# An antibody Fv against a VOC family protein

The starting design is an antibody Fv that sits across the strands of a VOC family protein from Puniceicoccales. Structures and binding outcomes here all come from computation, not measurement.

Target sequence: MKNLKAVIPVIHSTNIEVSLQYYCEGLGFTKEWDYCQGEGTERVTYVGLQLEGIWIHLSSFSGDGVTGSVTAFAVSDVDALFSKFQSNKIEVGLEPCDQSWGNREMYLNDPDGNHLRFIQEK

Starting design, numbered sequentially along each chain: VH: EVQLVESGGGVVQPGGSLRLSCVASGFDVFFYGINWVRQAPGKGLEWVAFVNGAIDKKYYAESVRGRFTISRDDSKNTVFLQMDSLRPEDTAIYYCAKLSSPSSSSTSSSVLAHWGQGTLVTVSS VL: QSALTQPASVSGSPGQSITISCTGTTSDVKSLKGVSWYQQHPGKAPKAIIFDVSKRPSGISNRFSGSKFGNTASLTISGLQAEDEADYYCAARGRNNYWLFGGGTKVTVL

Predicted structure:
């Protein structure tokens, strides 16, 4: 019986508002839901983000890891993604380049120093 | 294709209970938030309840808090609304609705893009 | 009293443009940053026609447009047609993902 449904990376954020601007406005993720401690106007501390059916979570809870994580995304066209990110003024640490192990890869750092890798197998 | 099918509506006396089901296909309820929205005859839309995706946090309108319970069964891709202590003012068509994911939009841009056909709940003596 | 205020009804003749207002009155909805609009024909489920103030879901006619100024969002239907006769709801999403709907506007095509 298949019980596992997916892997959802939980990326630690020190400022959810800044991270949401980066991931949603910059990278094109959609915030599908959030969680706020307390009723009404309390600060958002956890969010569910989705892009093309791929899910990540952002968390500011102290028990949900630390900054500096590495998340790799398998993509079909890293150059197209680079163009989109550039048009959204996202700073790209490693622009798409061919690696000696056979992939074409692009690397970003989010506002908290978490590493995002976009990997196109060639 | 995304589809949502509500069931479990019916006629019940005040103080009674009903359990509504929302069966989803074309997406996984484990990841997406699912809302219940109701509409009394001749009236407008009223949000009732919401459950987060994987975090399973539940939210209720004040008018139903303590009487209604939202839950889900991920193995059946189904969300439930258990309605207890029903009142005549709970008479409505109950819809379940899935949030959509518009690309590259602001974080406040979620929309209820997919709706079921609704199930009628009538509370009368 | 709703946190989102809409007129009860708006009417127009075929070919005209009409505008439906939606005014936020509480702190959760006052900015109207993520207003969406829903069309509902009698006996049918609601259908999203505008999201994020001004964007249209796939398949929605460009006769429908949305805008915002201050605490008021607007839905404009240009080139009014008989099939546009329906109820229209604005909605905003608060923190912790609850939804607030306006009271609805009945559009009548004369």
């Amino acid at each position: 019986m298949k019980n596992l449904k997916a892997v959802i990376p939980v990326i630690h954020s020190t400022n959810i508002e800044v991270s949401l601007q980066y991931y949603c406005e910059g990278l094109g993720f959609t915030k599908e839901w959030d969680y706020c401690q307390g009723e009404g106007t309390e600060r958002v501390t956890y969010v569910g983000l989705q892009l093309e059916g791929i899910w990540i979570h952002l968390s500011s809870f102290s028990g949900d890891g630390v900054t500096g994580s590495v998340t790799a995304f398998a993509v079909s066209d890293v150059d197209a993604l680079f163009s989109k990110f550039q048009s959204n003024k996202i700073e790209v640490g490693l622009e798409p380049c061919d690696q000696s192990w056979g992939n074409r890869e692009m690397y970003l750092n989010d506002p908290d120093g978490n590493h995002l890798r976009f990997i196109q197998e060639k | 294709e995304v589809q949502l099918v509500e069931s479990g509506g019916g006629v019940v006396q005040p103080g009674g209970s009903l359990r509504l089901s929302c069966v989803a296909s074309g997406f996984d309820v484990f990841f997406y938030g699912i809302n219940w929205v109701r509409q009394a005859p001749g009236k407008g839309l009223e949000w009732v309840a919401f459950v987060n995706g994987a975090i399973d946090k539940k939210y209720y309108a004040e008018s139903v808090r303590g009487r209604f319970t939202i839950s889900r069964d991920d193995s059946k891709n189904t969300v439930f609304l258990q309605m207890d202590s029903l009142r005549p003012e709970d008479t409505a068509i109950y819809y379940c609705a899935k949030l959509s994911s518009p690309s590259s939009s602001s974080t406040s841009s979620s929309v209820l893009a997919h709706w079921g056909q609704g199930t009628l709940v009538t509370v009368s003596s | 009293q709703s946190a989102l205020t809409q007129p009860a009804s708006v009417s127009g003749s075929p070919g005209q443009s009409i505008t439906i207002s939606c005014t936020g009155t509480t702190s959760d909805v006052k900015s109207l940053k993520g207003v969406s609009w829903y069309q509902q024909h009698p006996g049918k489920a609601p259908k999203a026609i505008i999201f994020d103030v001004s964007k249209r879901p796939s398949g929605i006619s460009n006769r429908f447009s949305g805008s915002k100024f201050g605490n008021t969002a607007s839905l404009t239907i240009s080139g009014l047609q008989a099939e546009d006769e329906a109820d229209y709801y604005c909605a905003a999403r608060g923190r912790n993902n609850y939804w607030l709907f306006g009271g609805g506007t009945k559009v009548t095509v004369l």

The first two heavy-chain loops do much of the packing: Phe31 rests on target Ala6, Ile8 and Trp55, while Phe50, Asn52 and Ile55 gather around target Trp33. The third heavy-chain loop reaches a target helix at Leu20 and Cys24, and the light chain hydrogen-bonds to target Glu32 and Asp34. Each trial mutates the baseline, the best design so far.

Trial 1. The mutations are heavy-chain alanine 54 to serine, lysine 57 to leucine and serine 104 to glycine, with light-chain arginine 93 to glutamate. Heavy-chain Ala54 grazes target Trp33 and His57, heavy-chain Lys57 leans on target Tyr35, and light-chain Arg93 hydrogen-bonds to the target Glu32 backbone. The set seems to hurt predicted binding badly, leaving no reliable pose. Adding an acid near target Glu32 and Asp34 is one plausible cause.

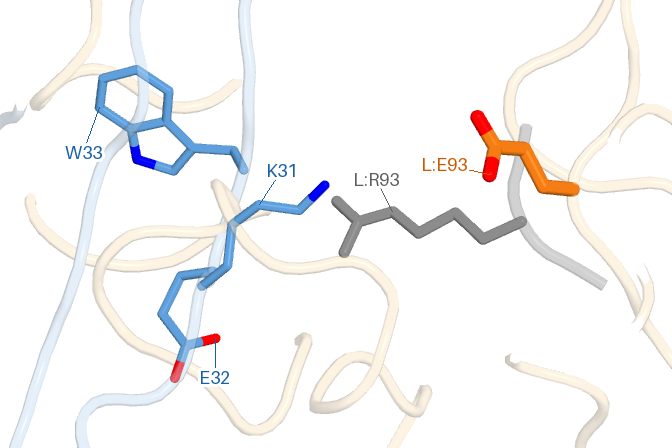
Light-chain arginine 93 to glutamate, overlaid on the earlier pose near target Lys31, Glu32 and Trp33, with the old side chain gray, the new orange and the target blue. Here and below, any dashes link polar atoms that lie close in one sampled model; the discussion ignores those that don't recur across predictions.

Trial 2. Heavy-chain tyrosine 59 goes to glycine, serine 104 to glutamine, serine 105 to lysine and threonine 107 to serine. Of these, only Thr107 packs firmly, against target Leu20 and Cys24. The variant is predicted to fall far below the baseline and has no settled placement. Losing threonine's methyl group may contribute, as may loosening the second loop with glycine.

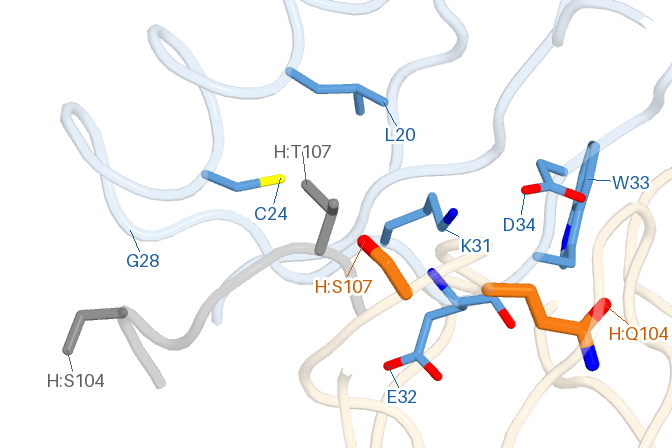
Heavy-chain threonine 107 to serine and serine 104 to glutamine, overlaid on the earlier pose near target Leu20, Cys24 and Lys31.

Trial 3. Heavy-chain alanine 54, lightly touching target Trp33 and His57, goes to serine alone. Here predicted binding improves, and this becomes the baseline. The new hydroxyl hydrogen-bonds to target His57, probably explaining the gain at little cost in bulk. Heavy-chain Phe30 also comes to rest on target Lys5.

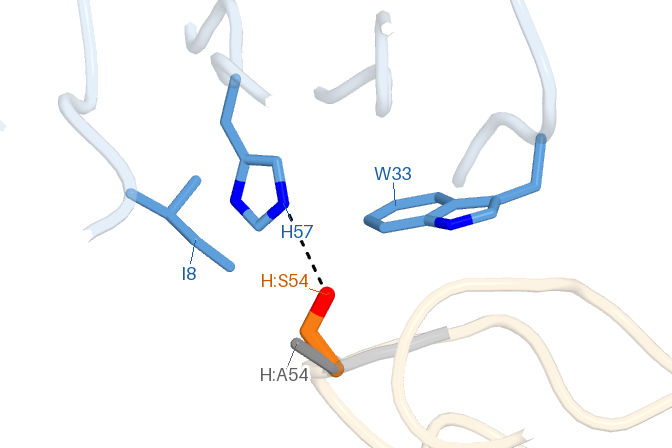
Heavy-chain alanine 54 to serine, with target Ile8, Trp33 and His57.

Trial 4. Heavy-chain glycine 53 goes to leucine, serine 54 to glutamine and isoleucine 55 to threonine. Gly53 skims target Trp33, Ser54 bonds to target His57, and Ile55 packs against target Trp33, Tyr35 and Tyr46. With these in place, modelled binding is much weaker and the pose uncertain. The larger side chains may crowd the loop, while threonine offers the aromatics less nonpolar surface.

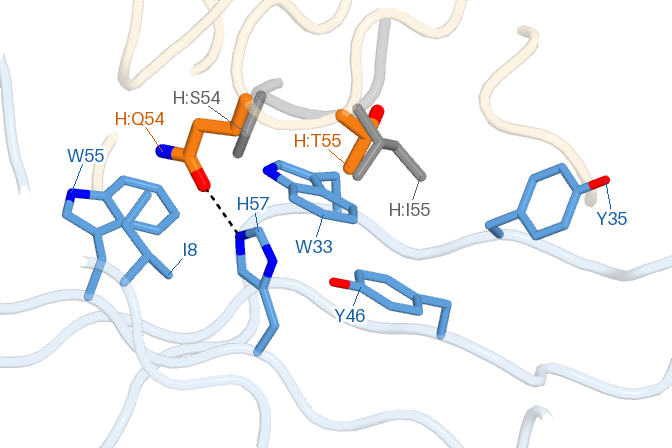
Heavy-chain isoleucine 55 to threonine and serine 54 to glutamine, with target Trp33, Tyr35, Tyr46 and His57.

Trial 5. Heavy-chain phenylalanine 30 goes to tyrosine, tyrosine 32 to asparagine and serine 106 to phenylalanine, and light-chain arginine 93 to aspartate. In order, the originals contact target Lys5, cover target Glu32 and Trp55, brush target Phe29 and Thr30, and salt-bridge to target Asp34. The combination seems very damaging to computed binding, and no dependable pose emerges. Lost aromatic packing and an acid facing target Asp34 are both suspects.

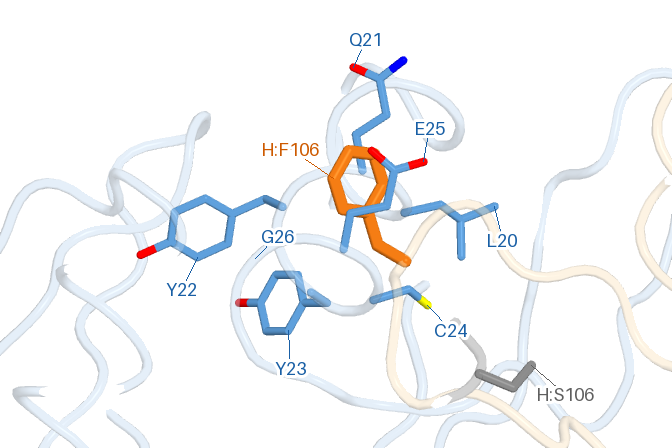
Heavy-chain serine 106 to phenylalanine, overlaid on the earlier pose near target Leu20, Gln21, Cys24 and Glu25.

Trial 6. Heavy-chain asparagine 52 goes to glutamine, isoleucine 55 to phenylalanine and serine 109 to alanine, and light-chain asparagine 97 to arginine. Heavy-chain Asn52 and Ile55 both press on target Trp33, while light-chain Asn97 hydrogen-bonds to target Asp34. The prediction puts this far behind the baseline, without a trustworthy pose. Three side chains grow at close contacts, so crowding is plausible.

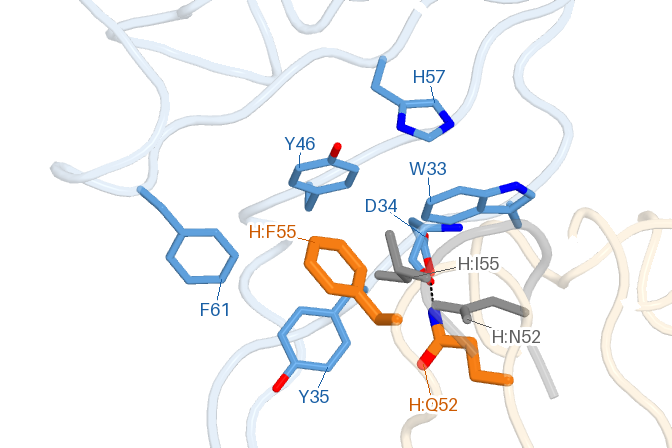
Heavy-chain isoleucine 55 to phenylalanine and asparagine 52 to glutamine, with target Trp33, Tyr35 and Tyr46.

Trial 7. Heavy-chain phenylalanine 30 goes to valine and glycine 33 to tryptophan, and light-chain asparagine 97 to lysine. The originals meet target Lys5, Trp33 and Asp34 respectively, the glycine only faintly. On this combination, predicted binding suffers severely and the placement is unresolved. Tryptophan may be too large for its slot, and lysine too long despite complementing target Asp34 in charge.

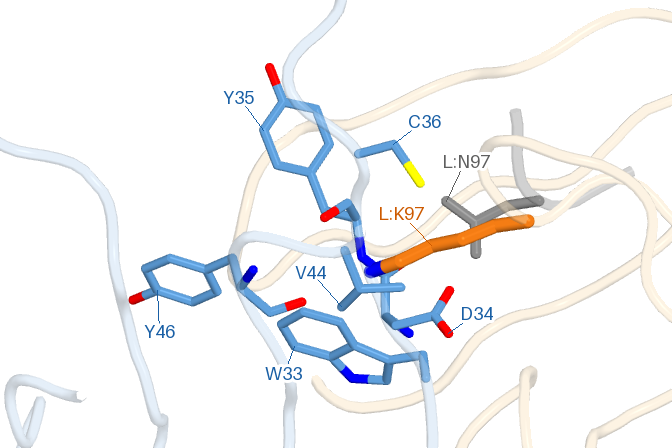
Light-chain asparagine 97 to lysine, overlaid on the earlier pose near target Asp34, Tyr35 and Cys36.

Trial 8. Heavy-chain phenylalanine 31 goes to isoleucine, tyrosine 59 to serine, leucine 99 to valine and serine 101 to alanine. Phe31 covers target Ala6, Ile8 and Trp55, Tyr59 grazes target Tyr35, Leu99 packs against target Trp33, and Ser101 against target Thr30. With all four in place, expected binding is far weaker, with no firm pose. Every side chain shrinks, which could leave gaps across the interface.

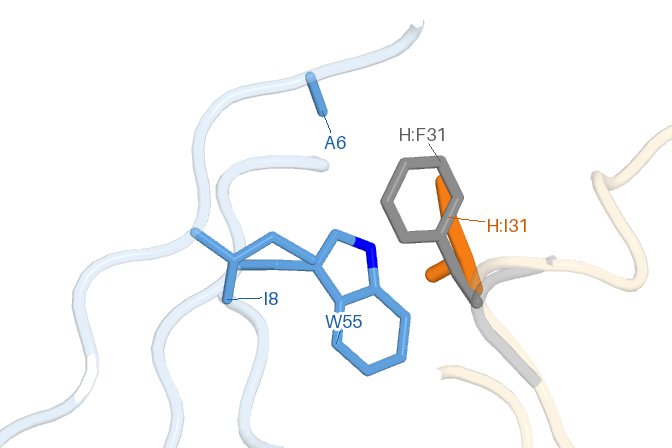
Heavy-chain phenylalanine 31 to isoleucine, overlaid on the earlier pose near target Ala6, Ile8 and Trp55.

Trial 9. Heavy-chain aspartate 28 goes to histidine, phenylalanine 31 to leucine, isoleucine 55 to proline and tyrosine 59 to phenylalanine. Asp28 salt-bridges to target Lys5, while Phe31 and Ile55 cover the patches around target Trp55 and Tyr46. These mutations seem to hurt greatly in the prediction, which yields no convincing pose. Both nonpolar contacts may need a particular shape that neither replacement supplies.

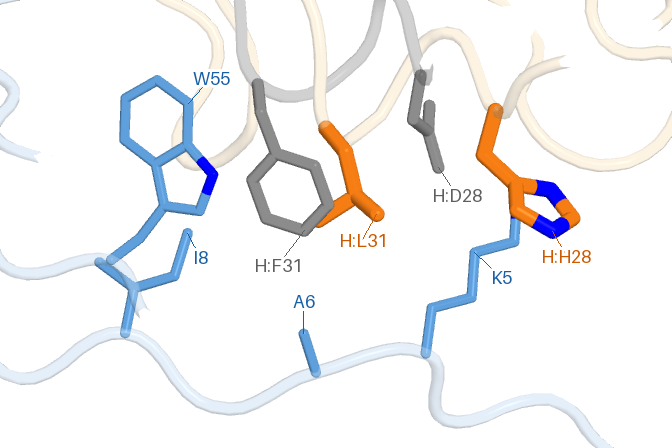
Heavy-chain phenylalanine 31 to leucine and aspartate 28 to histidine, with target Lys5, Ala6, Ile8 and Trp55.

Trial 10. Heavy-chain glycine 33 goes to proline, proline 102 to valine and serine 110 to leucine. Gly33 just reaches target Trp33, Ser110 just reaches target Lys31, and Pro102 has no lasting contact. The variant is predicted to outperform the baseline by a wide margin and replaces it. Heavy-chain Pro33 and Leu110 both pack against target Trp33, Leu110 also against target Lys31, while Val102 stays clear. Better burial of the tryptophan is the likely reason, though no mutation is isolated. The pose shifts: heavy-chain Asp74 takes over the target Lys5 salt bridge from Asp28, and heavy-chain Ser54 loses its bond to target His57.

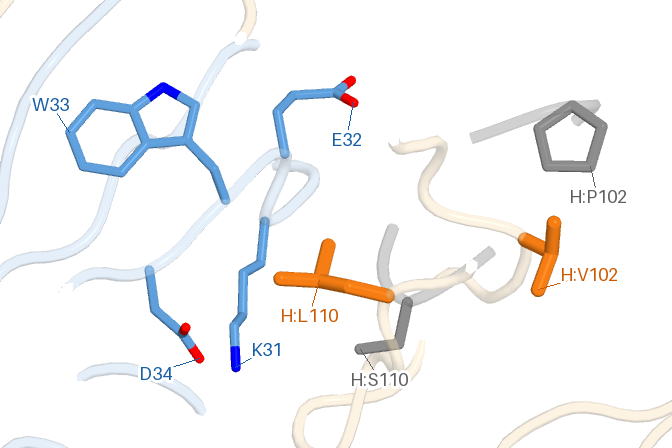
Heavy-chain serine 110 to leucine and proline 102 to valine, with target Lys31, Glu32, Trp33 and Asp34.

Trial 11. Heavy-chain valine 29 goes to isoleucine, lysine 57 to leucine and serine 104 to aspartate. Val29 is off the interface, Lys57 lies on target Tyr35, and Ser104 brushes target Cys24 and Glu25. Here predicted binding is essentially unaffected, so the baseline stays. Heavy-chain Leu57 keeps the tyrosine contact, suggesting that lysine's charge matters little, and the other two make no stable contact.

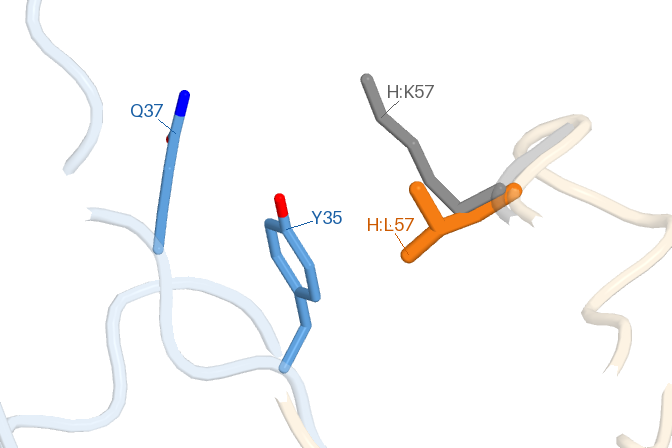
Heavy-chain lysine 57 to leucine, with target Tyr35 and Gln37.

Trial 12. Heavy-chain lysine 57 again goes to leucine, now with light-chain arginine 95 to serine and asparagine 97 to glycine. Light-chain Arg95 hydrogen-bonds through its backbone to target Arg43, bringing like charges close, and light-chain Asn97 now contacts target Tyr35 and Cys36. With these in place, modelled binding is about the same, and the baseline stands. Light-chain Ser95 makes a backbone bond to target Cys36, while Gly97 loses contact. Relieved repulsion may offset lost packing.

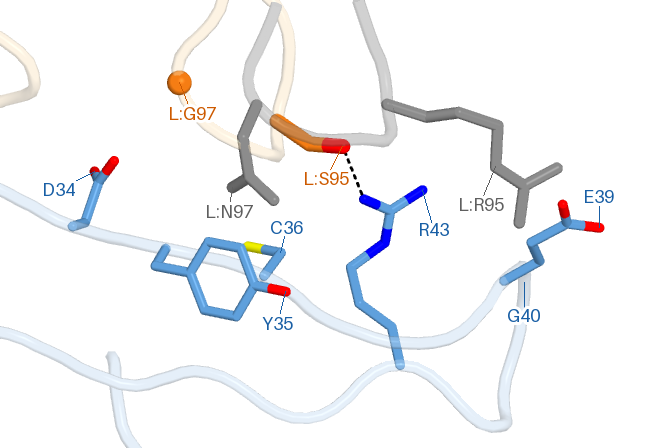
Light-chain arginine 95 to serine and asparagine 97 to glycine, with target Tyr35, Cys36 and Arg43.

Trial 13. Heavy-chain phenylalanine 31 goes to isoleucine, serine 106 to glutamate and threonine 107 to tyrosine. Phe31 still covers target Ala6, Ile8 and Trp55, Ser106 now nestles against the helix and hydrogen-bonds to target Glu25, and Thr107 has no steady partner. The set seems to cost predicted binding heavily, and no credible pose results. Glutamate could repel target Glu25, and the aromatic ring is missing again.

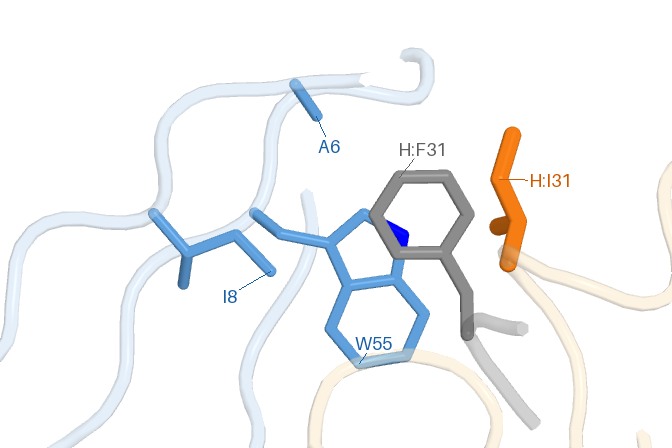
Heavy-chain phenylalanine 31 to isoleucine, with target Ala6, Ile8 and Trp55.

Trial 14. Heavy-chain asparagine 52 goes to leucine, serine 54 to valine, lysine 57 to leucine and leucine 110 back to serine. Asn52 and Leu110 pack against target Trp33, Ser54 grazes it, and Lys57 meets target Tyr35. Computed binding falls far short of the baseline. The pose moves, and although heavy-chain Val54 packs against target Ile8 and His57, Ser110 makes only glancing contact and Ile55 leaves target Trp33. Uncovering that tryptophan probably contributes.

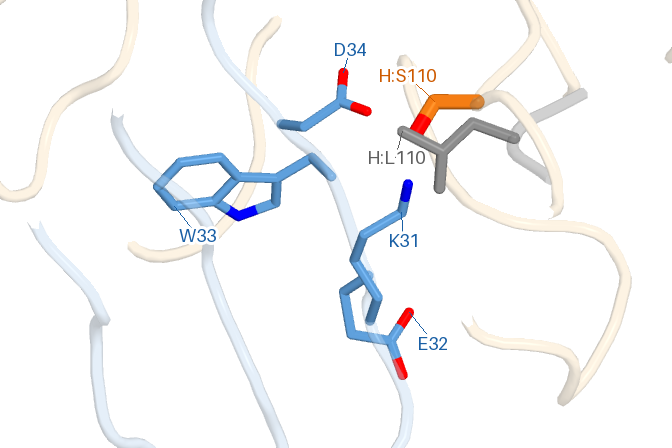
Heavy-chain leucine 110 to serine, with target Lys31, Glu32, Trp33 and Asp34.

Trial 15. Heavy-chain lysine 57 goes to leucine, lysine 58 to glutamate and valine 111 to phenylalanine, and light-chain arginine 95 to serine. Only heavy-chain Lys57 and light-chain Arg95 touch the target, at Tyr35 and Arg43. On this set, predicted binding improves, and the mutations are kept. Both contacts survive, the like-charge pairing disappears, and heavy-chain Ser104 gains a backbone bond to target Phe29. Unlike trial 12, this retains light-chain Asn97, which may matter. Heavy-chain Glu58 and Phe111 make no steady contact, leaving their role unexplained.

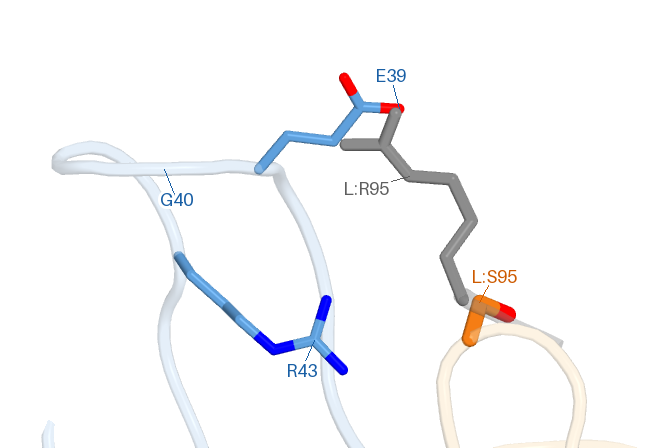
Light-chain arginine 95 to serine, with target Glu39, Gly40 and Arg43.

That variant is the best overall, predicted to bind far better than the start, with a confidently modelled interface. It carries heavy-chain Pro33, Ser54, Leu57, Glu58, Val102, Leu110 and Phe111, and light-chain Ser95.

Final design: VH: EVQLVESGGGVVQPGGSLRLSCVASGFDVFFYPINWVRQAPGKGLEWVAFVNGSIDLEYYAESVRGRFTISRDDSKNTVFLQMDSLRPEDTAIYYCAKLSSVSSSSTSSLFLAHWGQGTLVTVSS VL: QSALTQPASVSGSPGQSITISCTGTTSDVKSLKGVSWYQQHPGKAPKAIIFDVSKRPSGISNRFSGSKFGNTASLTISGLQAEDEADYYCAARGSNNYWLFGGGTKVTVL

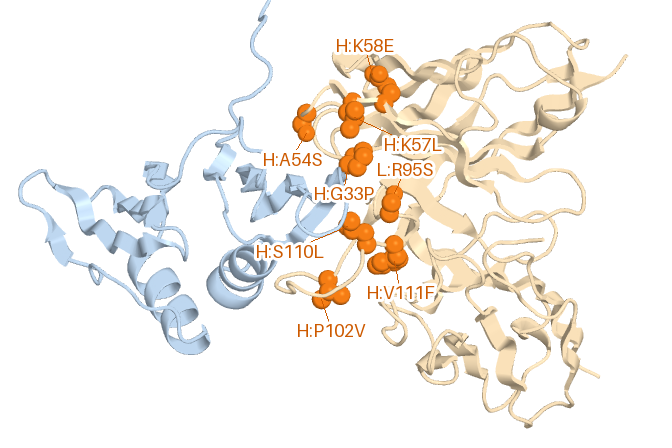
The final complex, with the target pale blue, the binder pale orange and the mutated side chains as orange spheres.

The predictions favor close packing around target Trp33, using compact proline at heavy-chain 33, leucine at 110, and the original Asn52 and Ile55. They favor aromatic heavy-chain Phe31 and Tyr32 over the target Trp55 patch, and a hydrocarbon stretch at heavy-chain 57 against target Tyr35. Around the rim, heavy-chain Asp74 pairs with target Lys5, light-chain Arg93 with target Asp34, and small serines suit heavy-chain 106 near target Glu25 and light-chain 95 near target Arg43.

The changes to avoid appear to be acids facing target Asp34 or Glu25, bulk at heavy-chain 33, long basic side chains at light-chain 97, and replacement of heavy-chain Phe31 or Ile55. Each was tried only alongside other mutations, so these warnings remain inferences.